# Mutating a nanobody against the enamine deaminase RidA

Target, RidA from Pseudomonadota: MPVTFANPAGVHAPGSRYSHAALVEGPGRRLVISGQIGVAPDGTVLPAGEDQIRQAIANLGAILSAHGMGPANIVKLGVFLTDRALIPVWRAEREKFLGTLAPTSTLLLVAGLADPRFVFEVEAEAVG

Starting nanobody, numbered sequentially like the target: EVQLVESGGGLVQAGGSLRLSCVASGIGYKMDFMAWYRQPPGNERDWVATIYGDIPNYADSVKGRFTVSRDNAKNTLYLQMNSLEPEDTATYYCWDITKNIWGQGTLVTVSS

This is the structural model for those sequences.
Amino acid sequence: MPVTFANPAGVHAPGSRYSHAALVEGPGRRLVISGQIGVAPDGTVLPAGEDQIRQAIANLGAILSAHGMGPANIVKLGVFLTDRALIPVWRAEREKFLGTLAPTSTLLLVAGLADPRFVFEVEAEAVG
Amino acid sequence: EVQLVESGGGLVQAGGSLRLSCVASGIGYKMDFMAWYRQPPGNERDWVATIYGDIPNYADSVKGRFTVSRDNAKNTLYLQMNSLEPEDTATYYCWDITKNIWGQGTLVTVSS
């Protein structure tokens, strides 16, 4: 599964650990993952903030693992936060989750998520 | 160089328990995002559990019976396996998901 990540010189350098583009070529599987939220497997909604972020990442990792994939297979992240103060928290957890990997990414502050208790949601696409 | 070494496998009767260990070696290595996989005889590797920090997730087939945990001071990942069934027979592997490091595996055989 050939994926090429690129930051073309004619575009400003990414401000954090992500890539501007991912070119996917050839045969392989494409896994498209619904937004993951800070809800534990038993349905418990975790406290707003860091706990929700960590739980959502754990859920994403479990979905990848269930399909024989890992963070290295991610080509796109969509990240949604309801509080700007959580951006540094997400970035710290992203470093733990992704290490040096730099998939494409969109990060947004949104007015709200589907339930007012949720402050973080992450969706992903993976190939492999 | 980092190595992951599993231990604790063996022969056990159905309904029994085993605890697997995965010990990491390597200066400066720190476990973070880890998984347990298993490969039944003649089959592909199946996901068993992941743990991100202290947050576990489990495959449906083992939920309620298996518990993943870690001891950061010992750089060791554990899998407590209870109420074992013959279908749990497999070679069990630990995996550092982010760094893509696999252990060599430990065999678990569950007899009827």

All structures and binding effects here are computed, not measured.

## Y52F and T98D

Q: Is the Y52F/T98D variant predicted to bind more tightly than the starting design, our first incumbent?

A: No, predicted binding is weaker, and the pose becomes uncertain. The binder's Tyr52 hydrogen-bonds to target Glu93, and its Thr98 to the backbone of target Phe97. Both hydroxyls go, so either loss could matter.

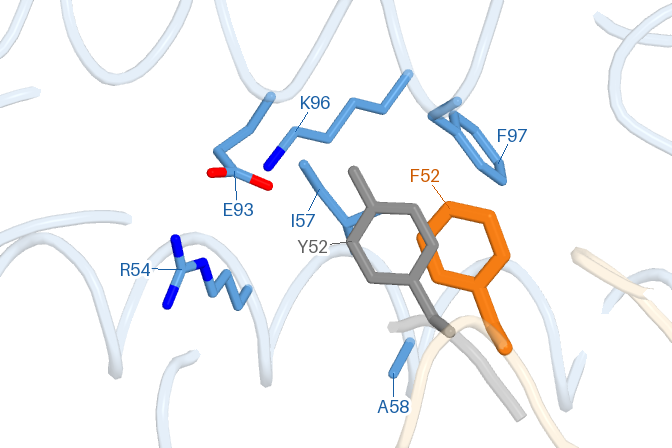
Y52F near target Glu93 and Phe97, with the old side chain gray, the new one orange and target residues blue. These views use one predicted model apiece and draw its polar contacts as dashes; the text goes by what most predictions agree on, which may be fewer bonds.

## I97L

Q: Can I order I97L without expecting to lose binding?

A: Yes, predicted binding improves greatly, and this becomes the incumbent. In CDR3, Ile97 rests against target Gly70 and Pro71, while leucine touches only the proline. Contacts alone don't explain the gain.

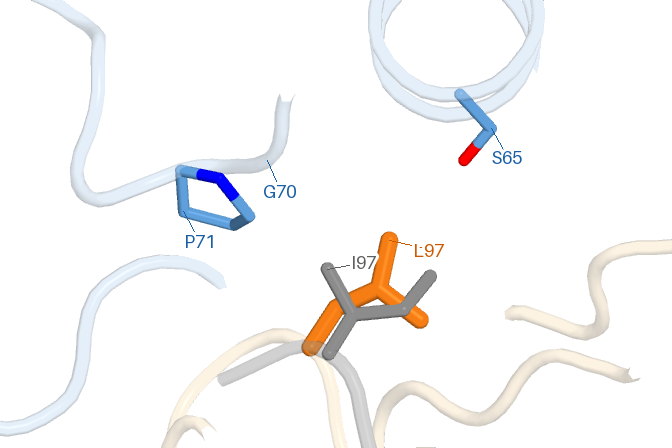
I97L near target Gly70 and Pro71.

## Y52S, N57L and L97A

Q: What do Y52S, N57L and L97A together do to predicted affinity?

A: They reduce it sharply, leaving no reliable pose. Serine and alanine probably cannot fill the space Tyr52 occupies along target Arg54, Ile57, Ala58, Lys96 and Phe97, or Leu97's place at target Pro71.

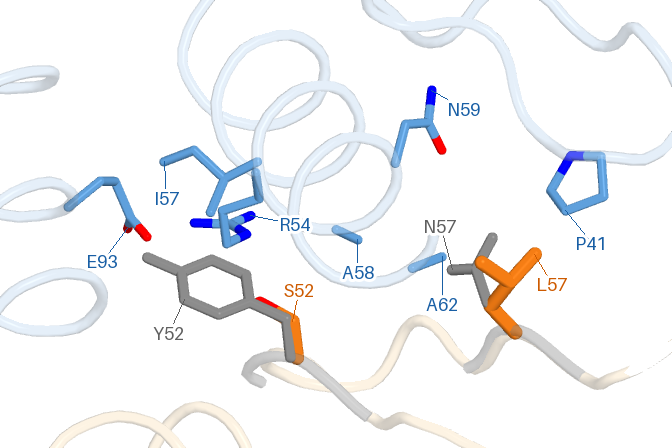
Y52S and N57L overlaid on the earlier pose, near target Ile57, Ala58 and Ala62.

## N57D

Q: With N57D, would you expect a stronger or weaker binder?

A: Much weaker, by prediction. Both side chains lie against target Ala62, so the likely cost is a negative charge beside a nonpolar surface.

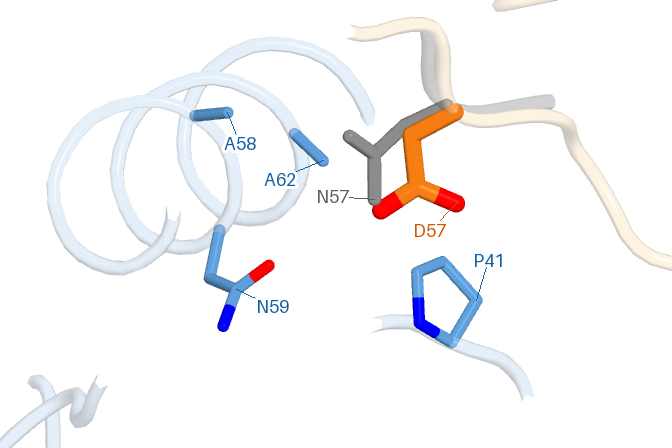
N57D near target Ala62.

## T98L

Q: Does the T98L variant bind more tightly in the model?

A: No, modelled binding is far weaker. Thr98 hydrogen-bonds to the backbone of target Lys96 and Phe97. Leucine has no polar group to offer and ends up at target Gly61 and Ala62, suggesting that threonine helps hold the pose.

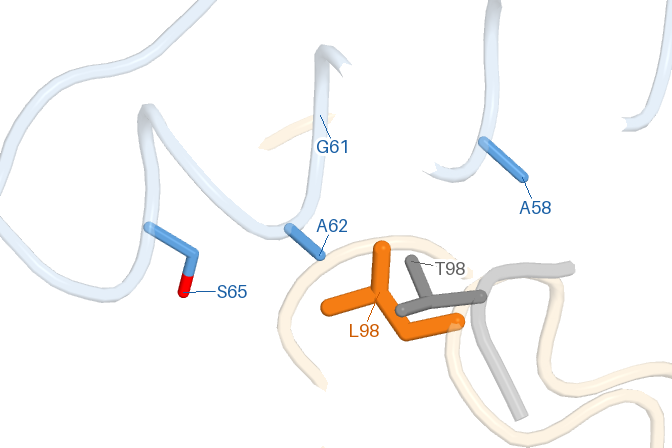
T98L near target Gly61 and Ala62, with the old binder overlaid on the new pose.

## T50I and Y52L

Q: Do the predictions let me order T50I with Y52L safely?

A: No, binding likely drops steeply, and no dependable pose emerges. Isoleucine may crowd target Gly61, Ala62 and Ser65, which Thr50 only grazes, while leucine lacks Tyr52's ring and hydroxyl.

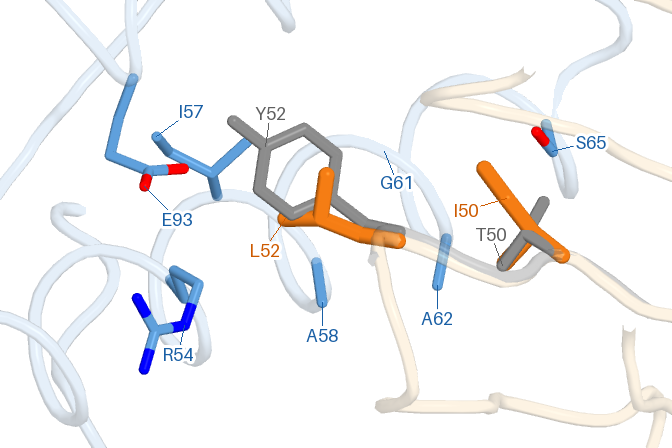
T50I and Y52L overlaid on the earlier pose, near target Ala58, Ser65 and Glu93.

## F33H, I55W and N57Y

Q: How do F33H, I55W and N57Y change computed affinity?

A: They lower it greatly, and the pose is unresolved. Histidine brings polarity where Phe33 meets target Gly61, Pro71 and Phe97. The bulky rings at binder positions 55 and 57 may also fit poorly against the target helix bearing Ala58 and Ala62.

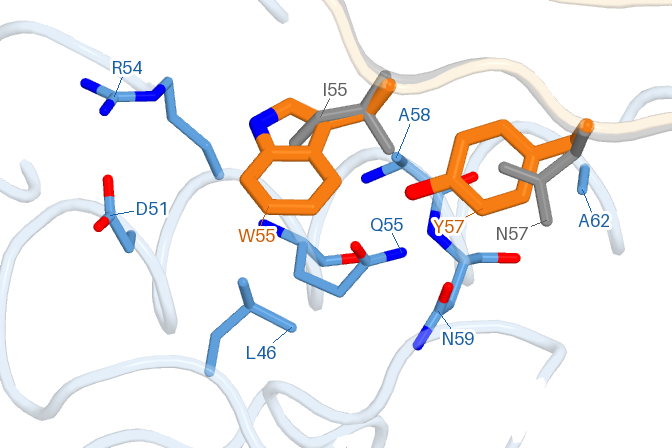
I55W and N57Y overlaid on the earlier pose, near target Gln55, Ala58 and Ala62.

## D32Y, G53D and N57T

Q: Would D32Y, G53D and N57T give a stronger or weaker predicted binder?

A: Stronger, and all three join the incumbent. Gly53 has no steady contact, whereas Asp53 forms salt bridges with target Arg54 and Lys96, despite the like charge of target Glu93 nearby. Tyr32 and Thr57 keep their predecessors' contacts with target Lys96 and Ala62. Binder Thr50 gains a hydrogen bond to target Ser65, and binder Asp54 a bridge to target Arg54. Charge pairing plausibly helps, though no mutation is isolated.

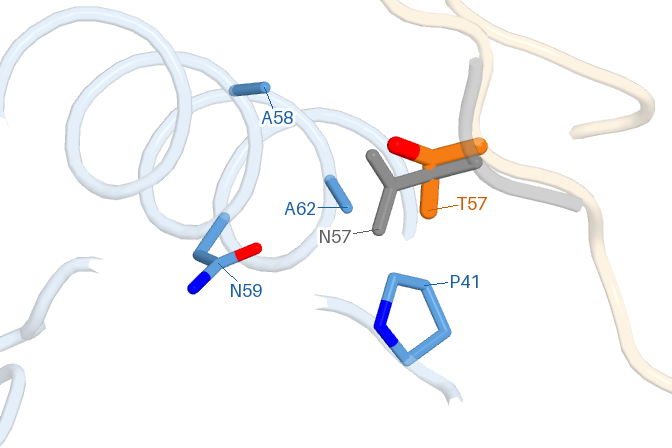
N57T near target Ala58 and Ala62.

## Y52A

Q: Is the Y52A variant predicted to bind more tightly?

A: No, predicted binding is far weaker, with no trustworthy pose. This single mutation shows that CDR2's Tyr52 matters: a methyl group presumably can neither span target Ile57 and Phe97 nor reach target Glu93.

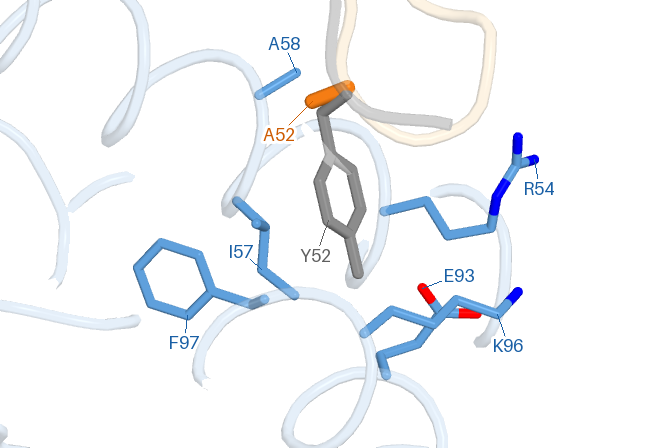
Y52A overlaid on the earlier pose, near target Ile57, Glu93 and Phe97.

## F33L and Y52M

Q: Can I order F33L with Y52M and expect to keep binding?

A: Yes, predicted binding holds about steady, though the incumbent stays. Leu33 keeps Phe33's partners. Met52 still lies along target Arg54, Ile57 and Ala58 but loses target Glu93, Lys96 and Phe97. New hydrogen bonds from framework Tyr37 and Trp47, to target Gly68 and Ser65, may compensate.

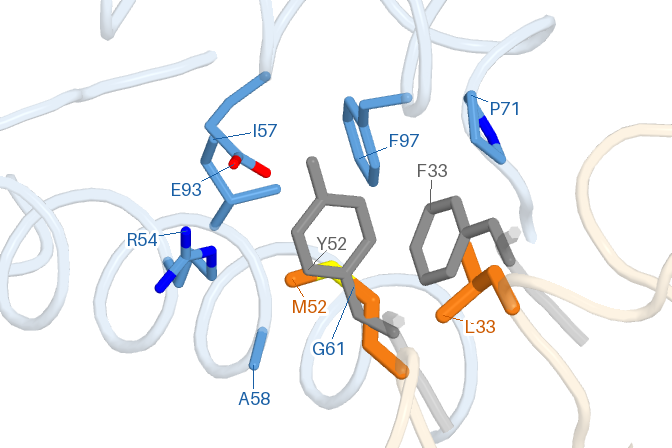
F33L and Y52M near target Ile57, Ala58, Pro71 and Phe97.

## Y32R

Q: What does Y32R do to predicted affinity?

A: It reduces it. Like tyrosine, arginine lies against target Lys96, but the two positive charges probably repel. Binder Asp54 also loses its salt bridge to target Arg54.

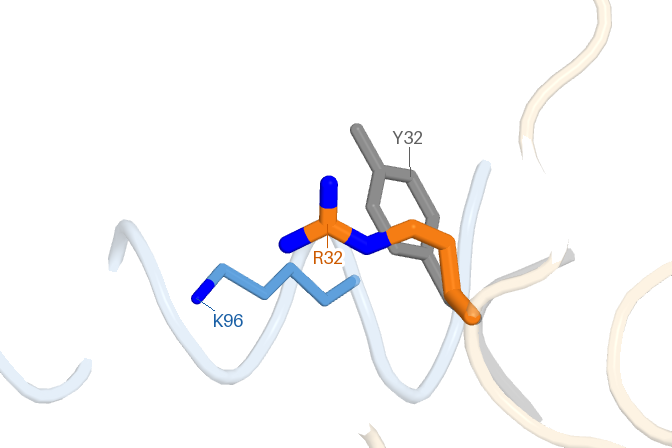
Y32R near target Lys96.

## F33W, D54W and L97F

Q: Would you expect F33W, D54W and L97F to strengthen or weaken binding?

A: They weaken it greatly in the model. Trp33 keeps its predecessor's partners and binder Phe97 adds target Gly70, but Trp54 gives up the salt bridge and only brushes target Arg54. That lost pairing may contribute.

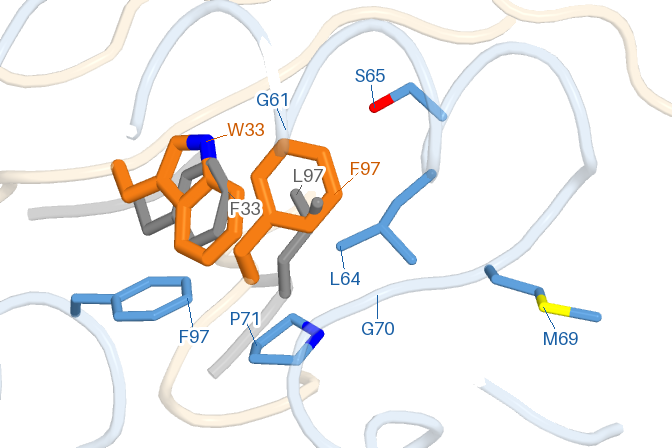
F33W and L97F near target Gly61, Gly70, Pro71 and Phe97.

## F33W

Q: Does F33W alone tighten modelled binding?

A: No, it is predicted to weaken it. Tryptophan adds target Leu64 to the contacts with target Gly61, Pro71 and Phe97, yet the larger ring may be an awkward fit.

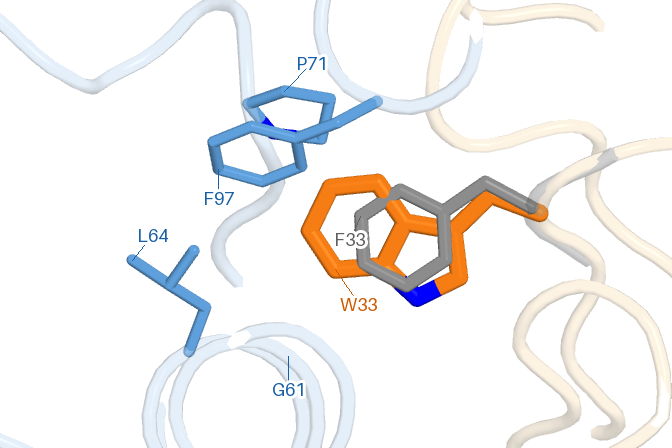
F33W near target Gly61, Leu64, Pro71 and Phe97.

## F33W, Y52A and D54Y

Q: Judging by the predictions, is F33W/Y52A/D54Y safe to order?

A: No, binding likely falls a long way. Trp33 reaches target Ile57 and Leu60, but Ala52 retains only target Ala58, and neither binder position 53 nor 54 bridges to target Arg54. F33W and Y52A are each unfavorable alone, too.

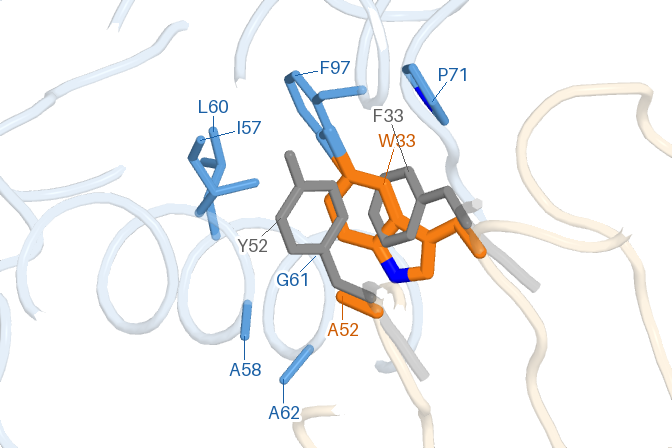
F33W and Y52A near target Ile57, Ala58 and Leu60.

## Y52R, D53S and D54W

Q: What happens to computed affinity with Y52R, D53S and D54W?

A: It drops sharply, and the model cannot place the binder reliably. Two acids go and a positive charge arrives, probably a poor match for target Arg54 and Lys96.

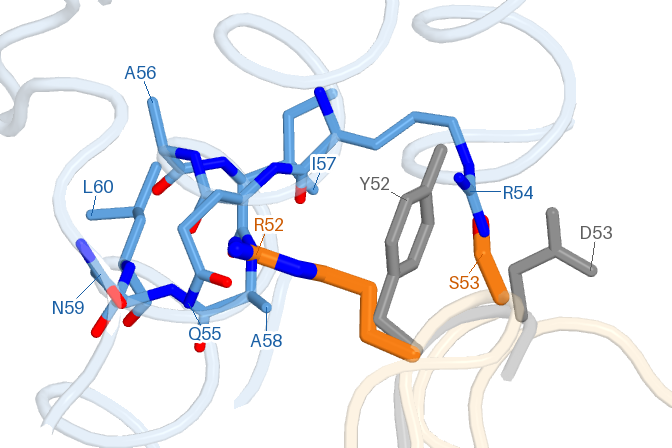
Y52R and D53S overlaid on the earlier pose, near target Arg54, Ile57 and Ala58.

## Y32R and D54E

Q: Is the predicted binder stronger or weaker with Y32R and D54E?

A: Weaker. Glu54 preserves the salt bridge to target Arg54, but Arg32 again sits beside target Lys96. Since Y32R alone also loses ground, it is the likelier cause.

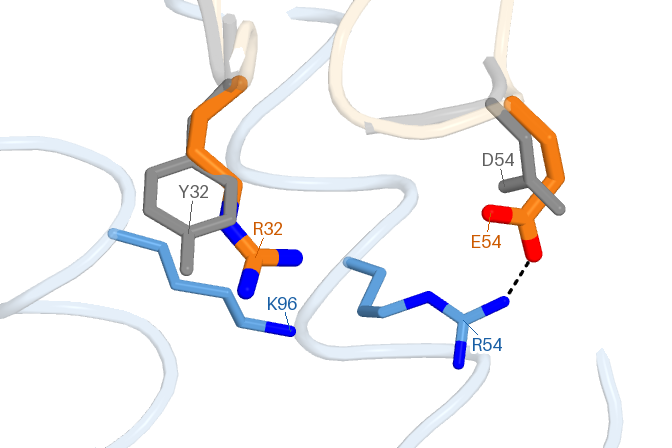
Y32R and D54E near target Arg54 and Lys96.

## L97Y

Q: Is the L97Y variant predicted to bind more tightly?

A: No, predicted binding is weaker. Tyr97 adds a contact with target Gly70 and a hydrogen bond to target Ser65. However, binder Tyr37 loses its bond to that serine's backbone, and binder Trp95 leaves target Met69, so the ring may disturb its neighbors.

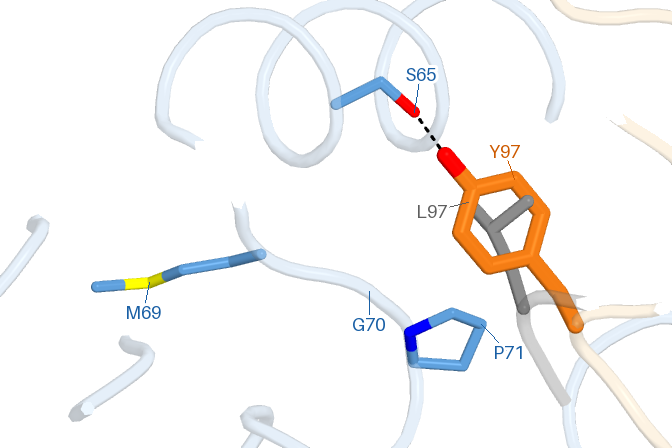
L97Y near target Ser65, Met69 and Pro71.

## W95F and L97G

Q: Can I order W95F with L97G without expecting weaker binding?

A: Yes, predicted binding improves, making this the incumbent. Phe95 only skims target Met69, where tryptophan packed. Gly97 trades contact with target Pro71 for a backbone-to-backbone hydrogen bond with target Ala72, and binder Thr98 reaches target Leu101. Less bulk may let CDR3 settle closer, though the two mutations cannot be separated.

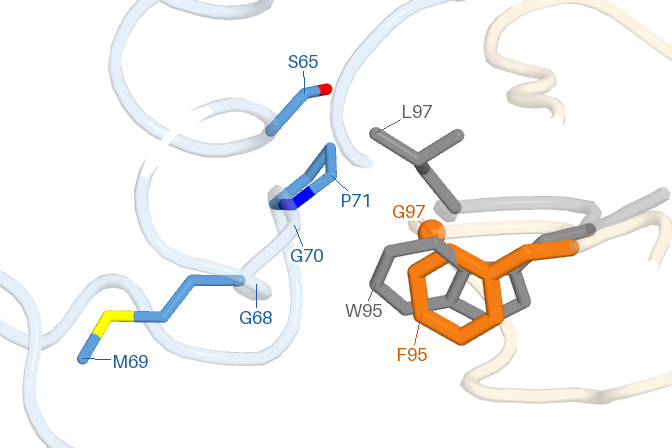
W95F and L97G near target Met69, Gly70 and Pro71.

## F33T, Y52R and I55W

Q: What do F33T, Y52R and I55W do to predicted affinity?

A: They reduce it greatly, leaving the pose in doubt. The aromatic rings at binder positions 33 and 52 both leave target Phe97, and tryptophan may be too large for Ile55's seat on target Arg54, Gln55 and Ala58.

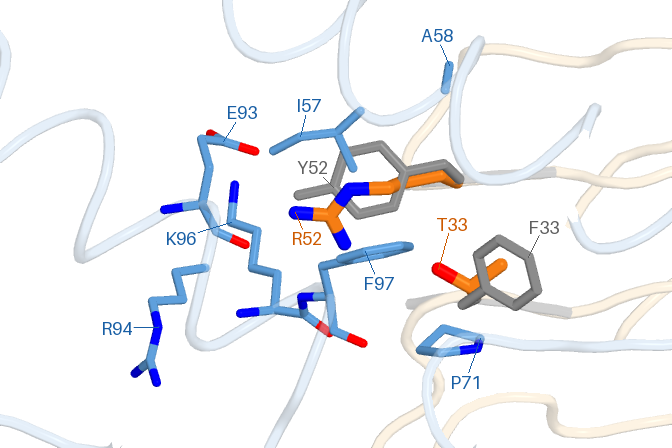
F33T and Y52R overlaid on the earlier pose, near target Ile57, Pro71 and Phe97.

## What the predictions favor

The best design carries D32Y, G53D, N57T, W95F and L97G, the last replacing the earlier I97L. It is predicted to bind far better than the start, with a confidently modelled interface.

Final sequence: EVQLVESGGGLVQAGGSLRLSCVASGIGYKMYFMAWYRQPPGNERDWVATIYDDIPTYADSVKGRFTVSRDNAKNTLYLQMNSLEPEDTATYYCFDGTKNIWGQGTLVTVSS

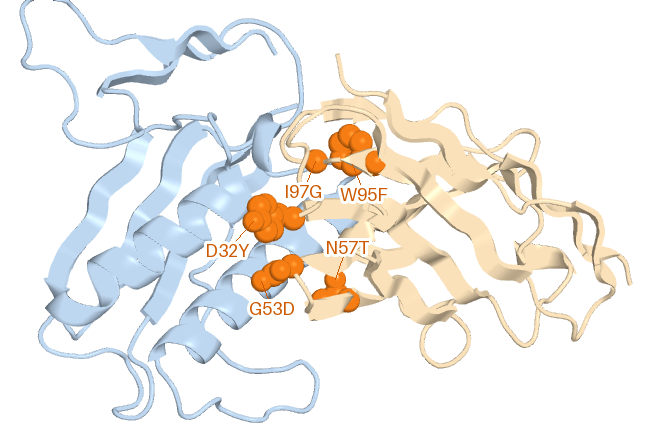
The final complex, with the target pale blue, the binder pale orange and mutated side chains as orange spheres.

The predictions favor nonpolar side chains over target Ile57, Ala58, Gly61 and Phe97, supplied by the binder's Phe33, Tyr52 and Ile55. Tyr52 also hydrogen-bonds to target Glu93, although Met52 paired with Leu33 does about as well. Avoid alanine at binder position 52 and tryptophan at 33.

Around target Arg54 and Lys96, they favor acids at binder positions 53 and 54 and disfavor arginine at 32. Beside target Ala62, binder position 57 suits a small neutral residue rather than aspartate.

In CDR3, they favor Thr98 for bonding to the target backbone, and Gly97 together with Phe95 by the target stretch from Met69 to Ala72. Avoid leucine at binder position 98 and tyrosine at 97. Framework Tyr37 and Trp47, with Thr50, complete the modelled interface around target Ser65.